Design review of an antibody Fv against a clostridial HIT domain protein

The target is a HIT (histidine triad) domain-containing protein from Clostridia. The site lies near its N-terminus, where a helix leads through a loop into a strand.

Target sequence: MDCIFCKIANGEIPSSKVYEDDKILAFNDLNPVAPYHILVIPKKHYASILDVPAEEMGIIADIHNAINTIAKEKGFDKTGFRIINNCGEDGGQEVKHIHYHVLAGKKLPNYEAEEK

Starting Fv: VH: DVQLQESGPSLVKPSQTLSLTCSVTGDSVSSGVWSWIRKFPGNRLEYMGFVLFNGKTNYNPSLKSRISITRDTSKNQYYLDLNSVTTEDTATYYCANYALSYWGQGTLVTVSA VL: DIVLTQSPATLSVTPGNSVSLSCRASQSIGKFLHWYQQKSHESPRLLIKYASQRASGIPSRFSGSGSGTDFTLSINSVETEDFGMYFCQQNKQLLPTFGGGTKLEIK

Computed backbone of the complex, before any changes:
């Protein structure tokens, strides 16, 4: 598989790592939009949330547990953060490996209508 | 099976540029991330830097602007240039993939007047 | 930069005995710590990845432990083929760094 996130997960591509366990890797986004912009991925390849079999949905809980650990370690558990999972083209998913964005460290913008 | 082979001069004079080549077989220089590492007398290892599949590089700050890592994808090779060498740059130089799971044999480069 | 400090610098052991090698990081690196062996006239070989996971083909007498700042490589019942240099390496940052090494030698 020629997946860039799989290569990051197996150490073939450099990343600035934030968290790792047997199933989960978290690393800093190279083009951050907030003081903390962390990508959280399963090491196993799933193209999107739609591709996670029902019996494997425990991986999503593992992702959220990792996010809670990161939030406490970085201190934004006290100030707040946003978790975003994009799915498909209209959702803005750019890499076909399920990933969660964690944004923190500033007041995040509200959802807005399409810009004119 | 991935193999890496260093080549270049074994003796370089102070103030000159040390230039080495790594030839890669069993994988493509254009699809991987490739490293240079050196081992000083006394067995200390120093990671020098890497070049990504898109040509971008990241260098050890201690080497400042003296280092350049480049590649030639048509020859499946990547290169180390280290400018303005001193005797302190005497070391065995290794090429390796970024994961450091495949290493070349190493080549001793002596910097001596 | 994350500095890795290995101790002892040299460790003398009689084959059959067990040893532990230490690596300490200047700041927390989680489990992003790896161990390499380098025998005379050979290139480094990966032994342990992510603090505790043996690389493919590595004998079970090698084991790793630790997280955060303090890490240990253990070799149970050292064999004559185990003598050489041992390095820890971190890849928490984009640019890896190595420890100073421990030389394992025959007593």
């Amino acid at each position: 598989m020629d997946c860039i996130f799989c290569k990051i997960a197996n150490g073939e591509i450099p990343s600035s790592k934030v968290y790792e366990d047997d199933k989960i890797l978290a690393f800093n986004d190279l083009n951050p939009v907030a003081p903390y912009h962390i990508l959280v991925i399963p090491k196993k390849h799933y193209a999107s949330i739609l591709d996670v079999p029902a019996e494997e949905m425990g991986i999503i809980a593992d992702i959220h547990n990792a996010i809670n650990t990161i939030a406490k370690e970085k201190g934004f558990d006290k100030t707040g953060f946003r978790i975003i999972n994009n799915c498909g083209e209209d959702g803005g998913q750019e890499v076909k490996h399920i990933h969660y964005h964690v944004l923190a460290g500033k007041k995040l913008p509200n959802y807005e209508a399409e810009e004119k | 099976d991935v193999q890496l082979q260093e080549s270049g001069p074994s003796l370089v004079k102070p103030s000159q540029t040390l230039s080495l080549t790594c030839s890669v077989t069993g994988d493509s220089v254009s699809s991987g991330v490739w490293s240079w590492i050196r081992k000083f007398p006394g067995n200390r290892l120093e990671y020098m830097g890497f070049v990504l599949f898109n040509g971008k590089t990241n260098y050890n700050p201690s080497l400042k602007s003296r280092i350049s890592i480049t590649r030639d994808t048509s020859k499946n090779q990547y290169y180390l240039d280290l400018n303005s060498v001193t005797t302190e740059d005497t070391a065995t130089y290794y090429c390796a993939n970024y994961a450091l799971s495949y290493w070349g044999q190493g080549t001793l480069v002596t910097v001596s007047a | 930069d994350i500095v890795l400090t290995q101790s002892p610098a040299t460790l003398s052991v009689t084959p059959g005995n067990s040893v532990s090698l230490s690596c300490r990081a200047s700041q927390s690196i989680g489990k992003f710590l790896h161990w390499y062996q380098q025998k005379s006239h050979e290139s480094p070989r990966l032994l342990i990845k992510y603090a505790s996971q043996r690389a493919s083909g590595i004998p079970s007498r090698f084991s790793g432990s630790g997280s955060g700042t303090d890490f240990t490589l253990s070799i149970n019942s050292v064999e004559t083929e185990d003598f050489g240099m041992y390095f820890c390496q971190q890849n928490k940052q984009l640019l890896p760094t190595f420890g100073g090494g421990t030389k394992l030698e025959i007593k």

All structures and binding outcomes here are computed, not measured. Numbering is sequential along each chain. H: and L: mark the antibody's heavy and light chains, and unprefixed residues belong to the target. Each variant is built on the best design so far, the incumbent, and compared with it.

H:F50->S replaces a CDR-H2 ring that rests against P14. If tested, it should come out behind the incumbent. Serine makes no lasting contact, and although H:F53 now reaches I4, that apparently cannot make up for lost cover on the proline.

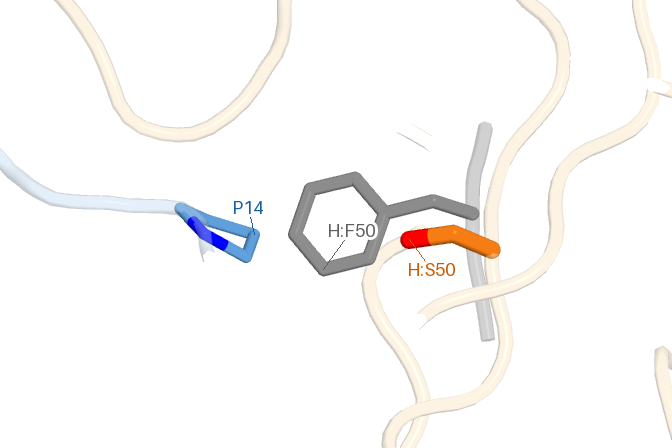
H:F50->S beside target P14, with the old side chain gray, the new one orange and target residues blue. Dashes in these pictures mark polar contacts in a single prediction; the text follows the consensus of the predictions, so the two can differ.

L:L94->I alters a CDR-L3 leucine lying against P14 and S15. This variant is predicted to associate more readily and becomes the incumbent. Isoleucine keeps both contacts and adds S16, so branching nearer the backbone may suit this stretch of loop.

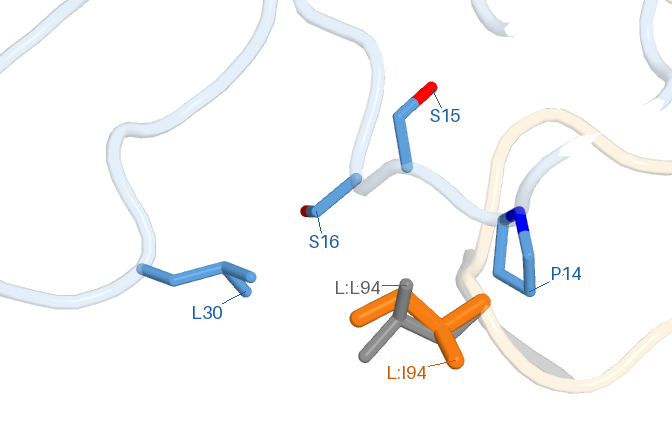
L:L94->I with target P14, S15, S16 and L30.

L:Y50->G removes a CDR-L2 tyrosine that grazes A9, N10 and G11. Following this replacement, modelled binding is about as strong as before, and the tyrosine stays. Glycine has no stable contact, which suggests the ring contributes little at this stage.

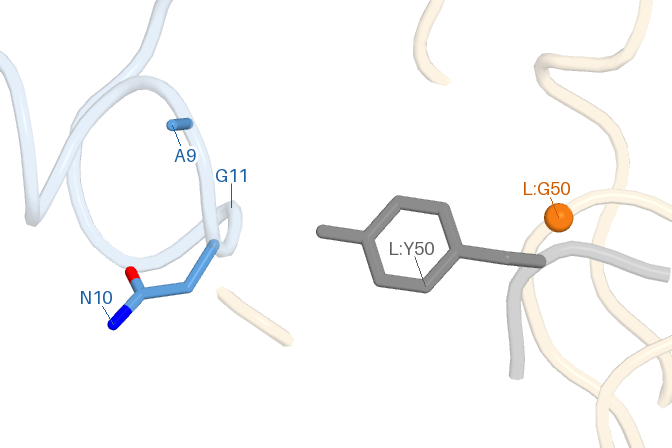
L:Y50->G with target A9, N10 and G11.

L:Q93->E puts a charge on a CDR-L3 residue that only brushes S15. Interaction is expected to be favoured, and the replacement is kept. Glutamate hydrogen-bonds to S16, plausibly because a carboxylate is a better acceptor than an amide.

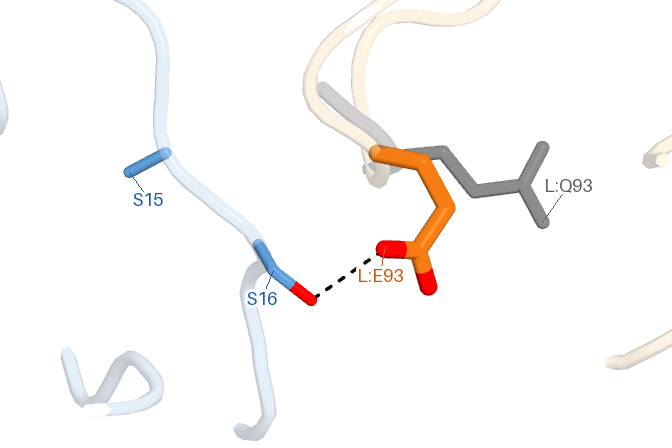
L:Q93->E with target S15 and S16.

L:I94->P replaces the isoleucine, which in the incumbent sits against P14 and S15. The predicted verdict is a roughly equivalent binder, so isoleucine remains. Proline trades P14 for S16, and one compact nonpolar contact seems to serve as well as the other.

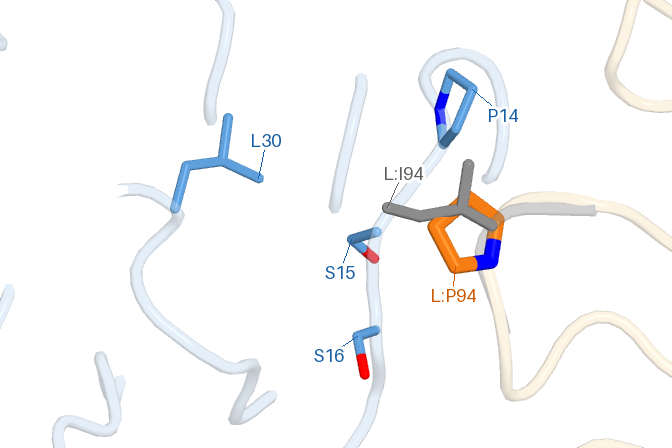
L:I94->P with target P14, S15, S16 and L30.

L:K31->Y exchanges a CDR-L1 lysine at the fringe of E20. It should rank behind the incumbent. Tyrosine lies against E20, and L:Y50 gains a hydrogen bond to the G11 backbone. These gains do not explain the decline, but losing a positive charge beside an acidic residue might.

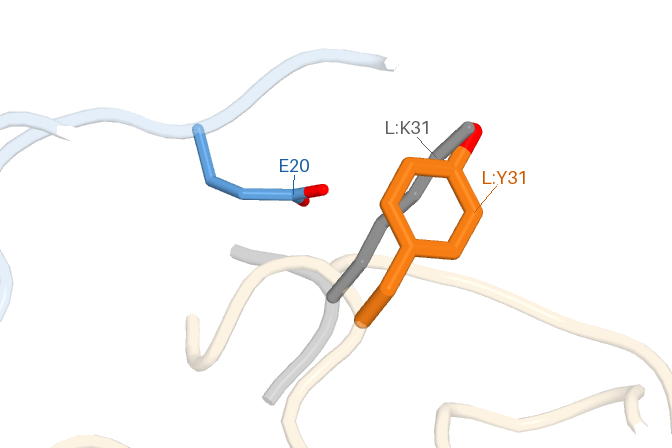
L:K31->Y beside target E20.

H:V33->I adds one carbon to a CDR-H1 valine nestled against I13 and P14. The modelled variant associates far less readily. Isoleucine keeps I13 but loses P14, suggesting a fit too close for extra bulk.

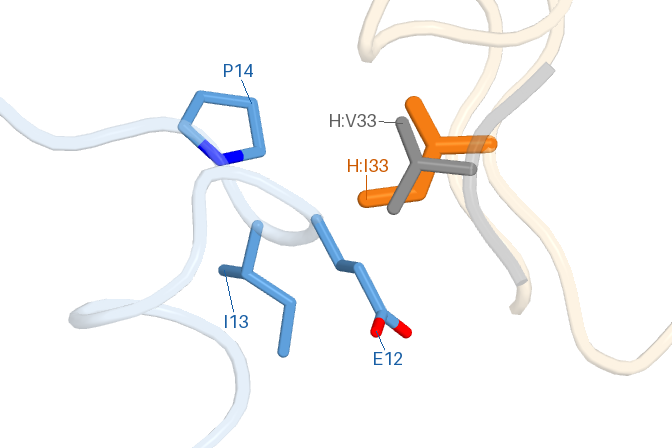
H:V33->I with target E12, I13 and P14.

H:Y98->V/L:F32->Y/L:I94->Q changes three contacts together. The CDR-H3 tyrosine covers I13 and P14, the CDR-L1 phenylalanine meets K17, E20 and L25, and the isoleucine meets P14 and S15. Predicted binding is much weaker, and no reliable bound arrangement emerges. Disturbing several nonpolar contacts may be too much, but no single replacement can be blamed.

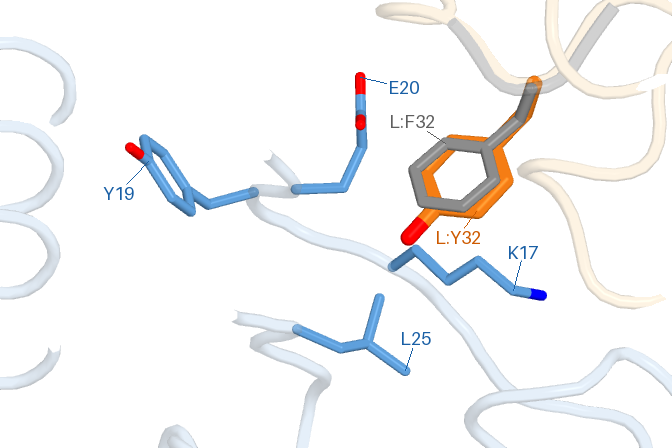
L:F32->Y, from the triple variant superimposed on the incumbent's pose, with target K17, Y19, E20 and L25.

L:K92->V replaces a CDR-L3 lysine with two hydrogen bonds to the K17 backbone, one through its own backbone. Interaction is predicted to be disfavoured. Only the backbone pairing survives, and the bond from L:E93 to S16 also goes. Valine's side chain cannot hydrogen-bond, and its branching may shift the neighbouring residue.

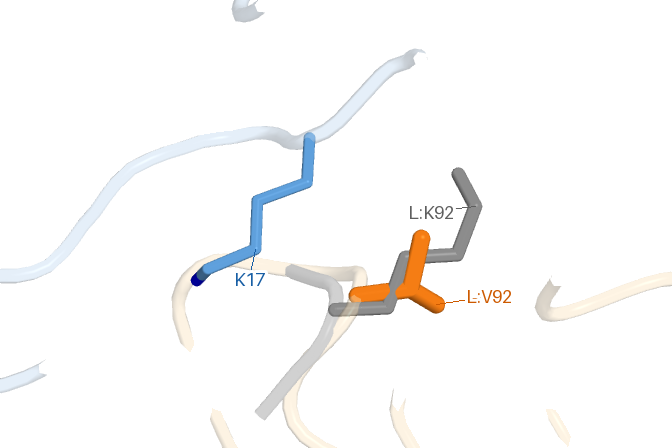
L:K92->V beside target K17.

L:F32->N puts a small amide in place of the ring lying across K17, E20 and L25. The computed verdict is a severely impaired binder, whose position on the target is uncertain. The ring probably anchors the light chain by covering the leucine and the aliphatic stems of the two charged residues, which asparagine is too small and polar to do.

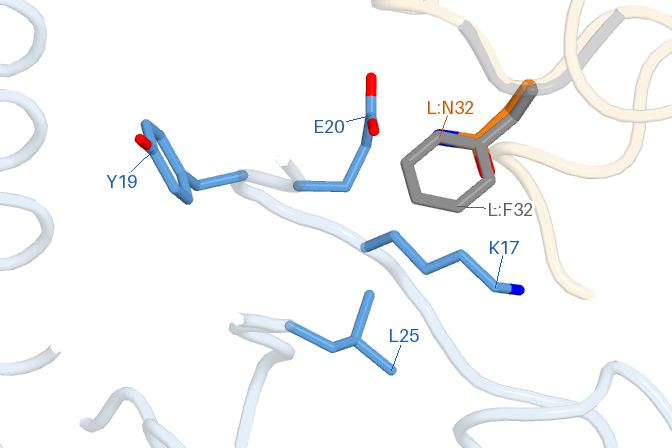
L:F32->N superimposed on the incumbent's pose, with target K17, Y19, E20 and L25.

H:Y98->L swaps the tyrosine over I13 and P14 for an aliphatic side chain. If tested, it should fall far behind the incumbent. The model finds no dependable way to dock it. Hydrophobicity alone seems insufficient here, perhaps because proline stacks well against a flat aromatic face.

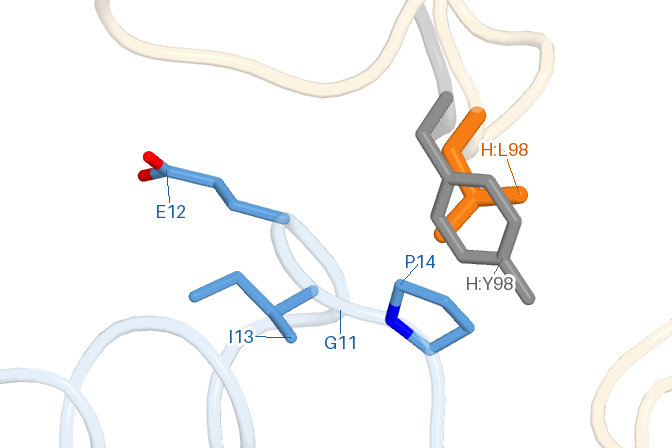
H:Y98->L with target G11, E12, I13 and P14.

H:S31->D places an acid at a CDR-H1 position in glancing contact with K7. The variant is expected to associate about as readily as the incumbent and is not adopted. A backbone hydrogen bond to K7 appears and H:L52 meets P14, but no salt bridge forms, so the charge seems to go unused.

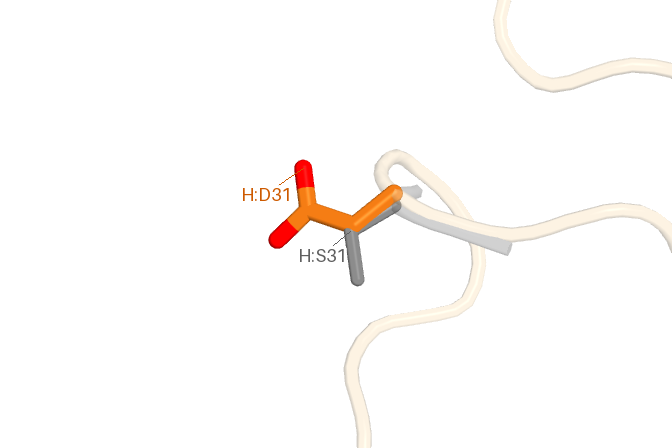
H:S31->D, with no target residue near enough to be drawn.

L:E93->R reverses the charge of the residue bonded to S16. Following this replacement, modelled binding is far weaker. Arginine merely skims S15, the S16 bond is gone, and L:K92 loses one of its bonds to the K17 backbone. An acceptor is probably needed here, and a long cation may also be unwelcome near K17.

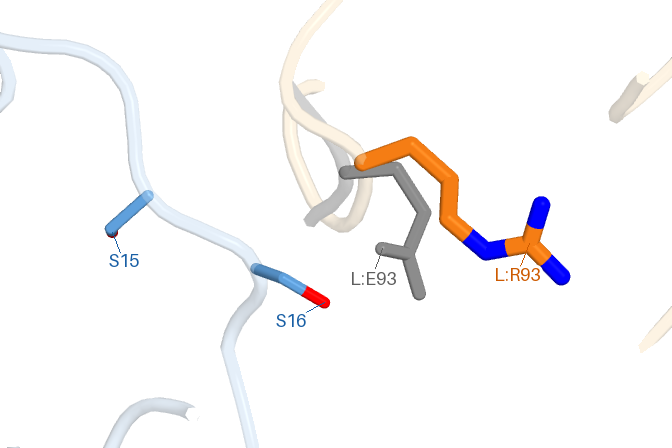
L:E93->R with target S15 and S16.

L:G30->L adds a side chain at a CDR-L1 position with no persistent contact. Interaction is predicted to be favoured, making this the incumbent. Leucine settles against Y19, likely extending the nonpolar patch beside L:F32 along the target strand.

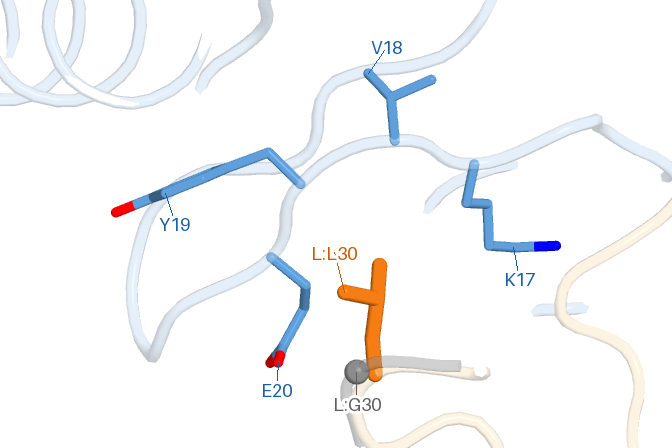
L:G30->L with target K17, V18, Y19 and E20.

H:N58->G/L:K31->R/L:N91->D combines a CDR-H2 asparagine that makes no regular contact, the lysine near E20, and a CDR-L3 asparagine with a backbone hydrogen bond to K17. The predicted verdict is an improved binder, and all three are kept. L:R31 forms salt bridges with E20 and D22, though it also nears the like charge of K43. L:D91 retains the K17 bond, H:G58 stays out of contact, and H:S31 gains a backbone hydrogen bond to K7. The salt bridges are an attractive explanation, but none of the three is tried alone.

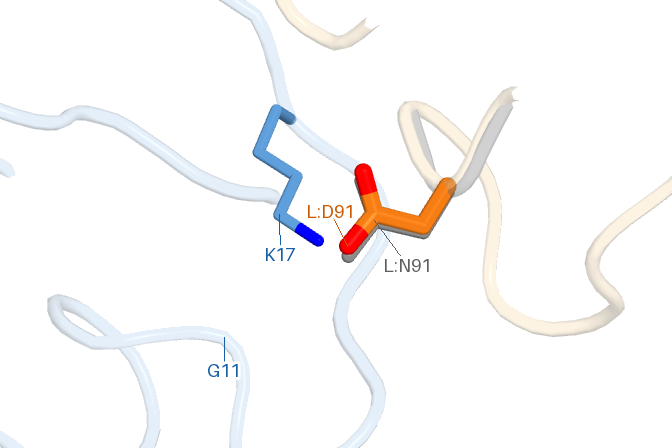
L:N91->D, from the triple variant, with target G11 and K17.

L:K92->Q replaces the lysine doubly bonded to the K17 backbone. It should come out about level with the incumbent, and lysine stays. Glutamine keeps both bonds, while L:L30 picks up V18. Together with the valine result, this suggests that a long hydrogen-bond donor matters more than charge.

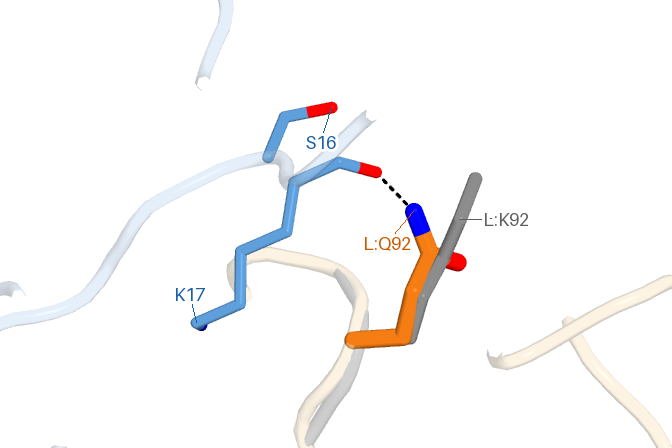
L:K92->Q with target S16 and K17.

The best design overall carries H:N58->G/L:G30->L/L:K31->R/L:N91->D/L:Q93->E/L:L94->I. Its predicted binding is far better than that of the starting Fv, and its interface is modelled with confidence.

Final Fv: VH: DVQLQESGPSLVKPSQTLSLTCSVTGDSVSSGVWSWIRKFPGNRLEYMGFVLFNGKTGYNPSLKSRISITRDTSKNQYYLDLNSVTTEDTATYYCANYALSYWGQGTLVTVSA VL: DIVLTQSPATLSVTPGNSVSLSCRASQSILRFLHWYQQKSHESPRLLIKYASQRASGIPSRFSGSGSGTDFTLSINSVETEDFGMYFCQQDKEILPTFGGGTKLEIK

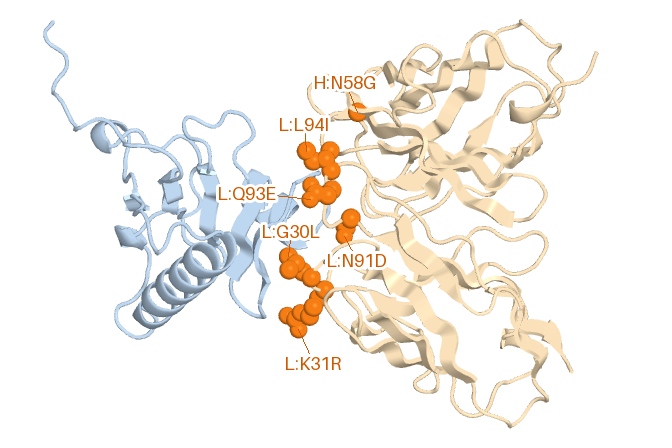
The whole final complex, with the target pale blue, the binder pale orange and side chains that differ from the start as orange spheres.

Against this target, the predictions favour close nonpolar cover of I13 and P14, with aromatic rings at H:98 and H:50 and a small valine at H:33. On the strand, they favour phenylalanine at L:32 over K17, E20 and L25, flanked by leucine at L:30 against Y19. Between these patches, CDR-L3 does best with backbone bonds to K17, a long donor such as lysine or glutamine at L:92, glutamate at L:93 for S16, and isoleucine or proline at L:94. A positive residue at L:31 appears to suit E20 and D22, although arginine's own contribution is not isolated.

The predictions argue against giving up the rings at H:50, H:98 or L:32, enlarging H:33, or placing tyrosine at L:31, valine at L:92 or arginine at L:93. The peripheral replacements at L:50 and H:31 make little computed difference, and an added contact does not by itself signal a better design.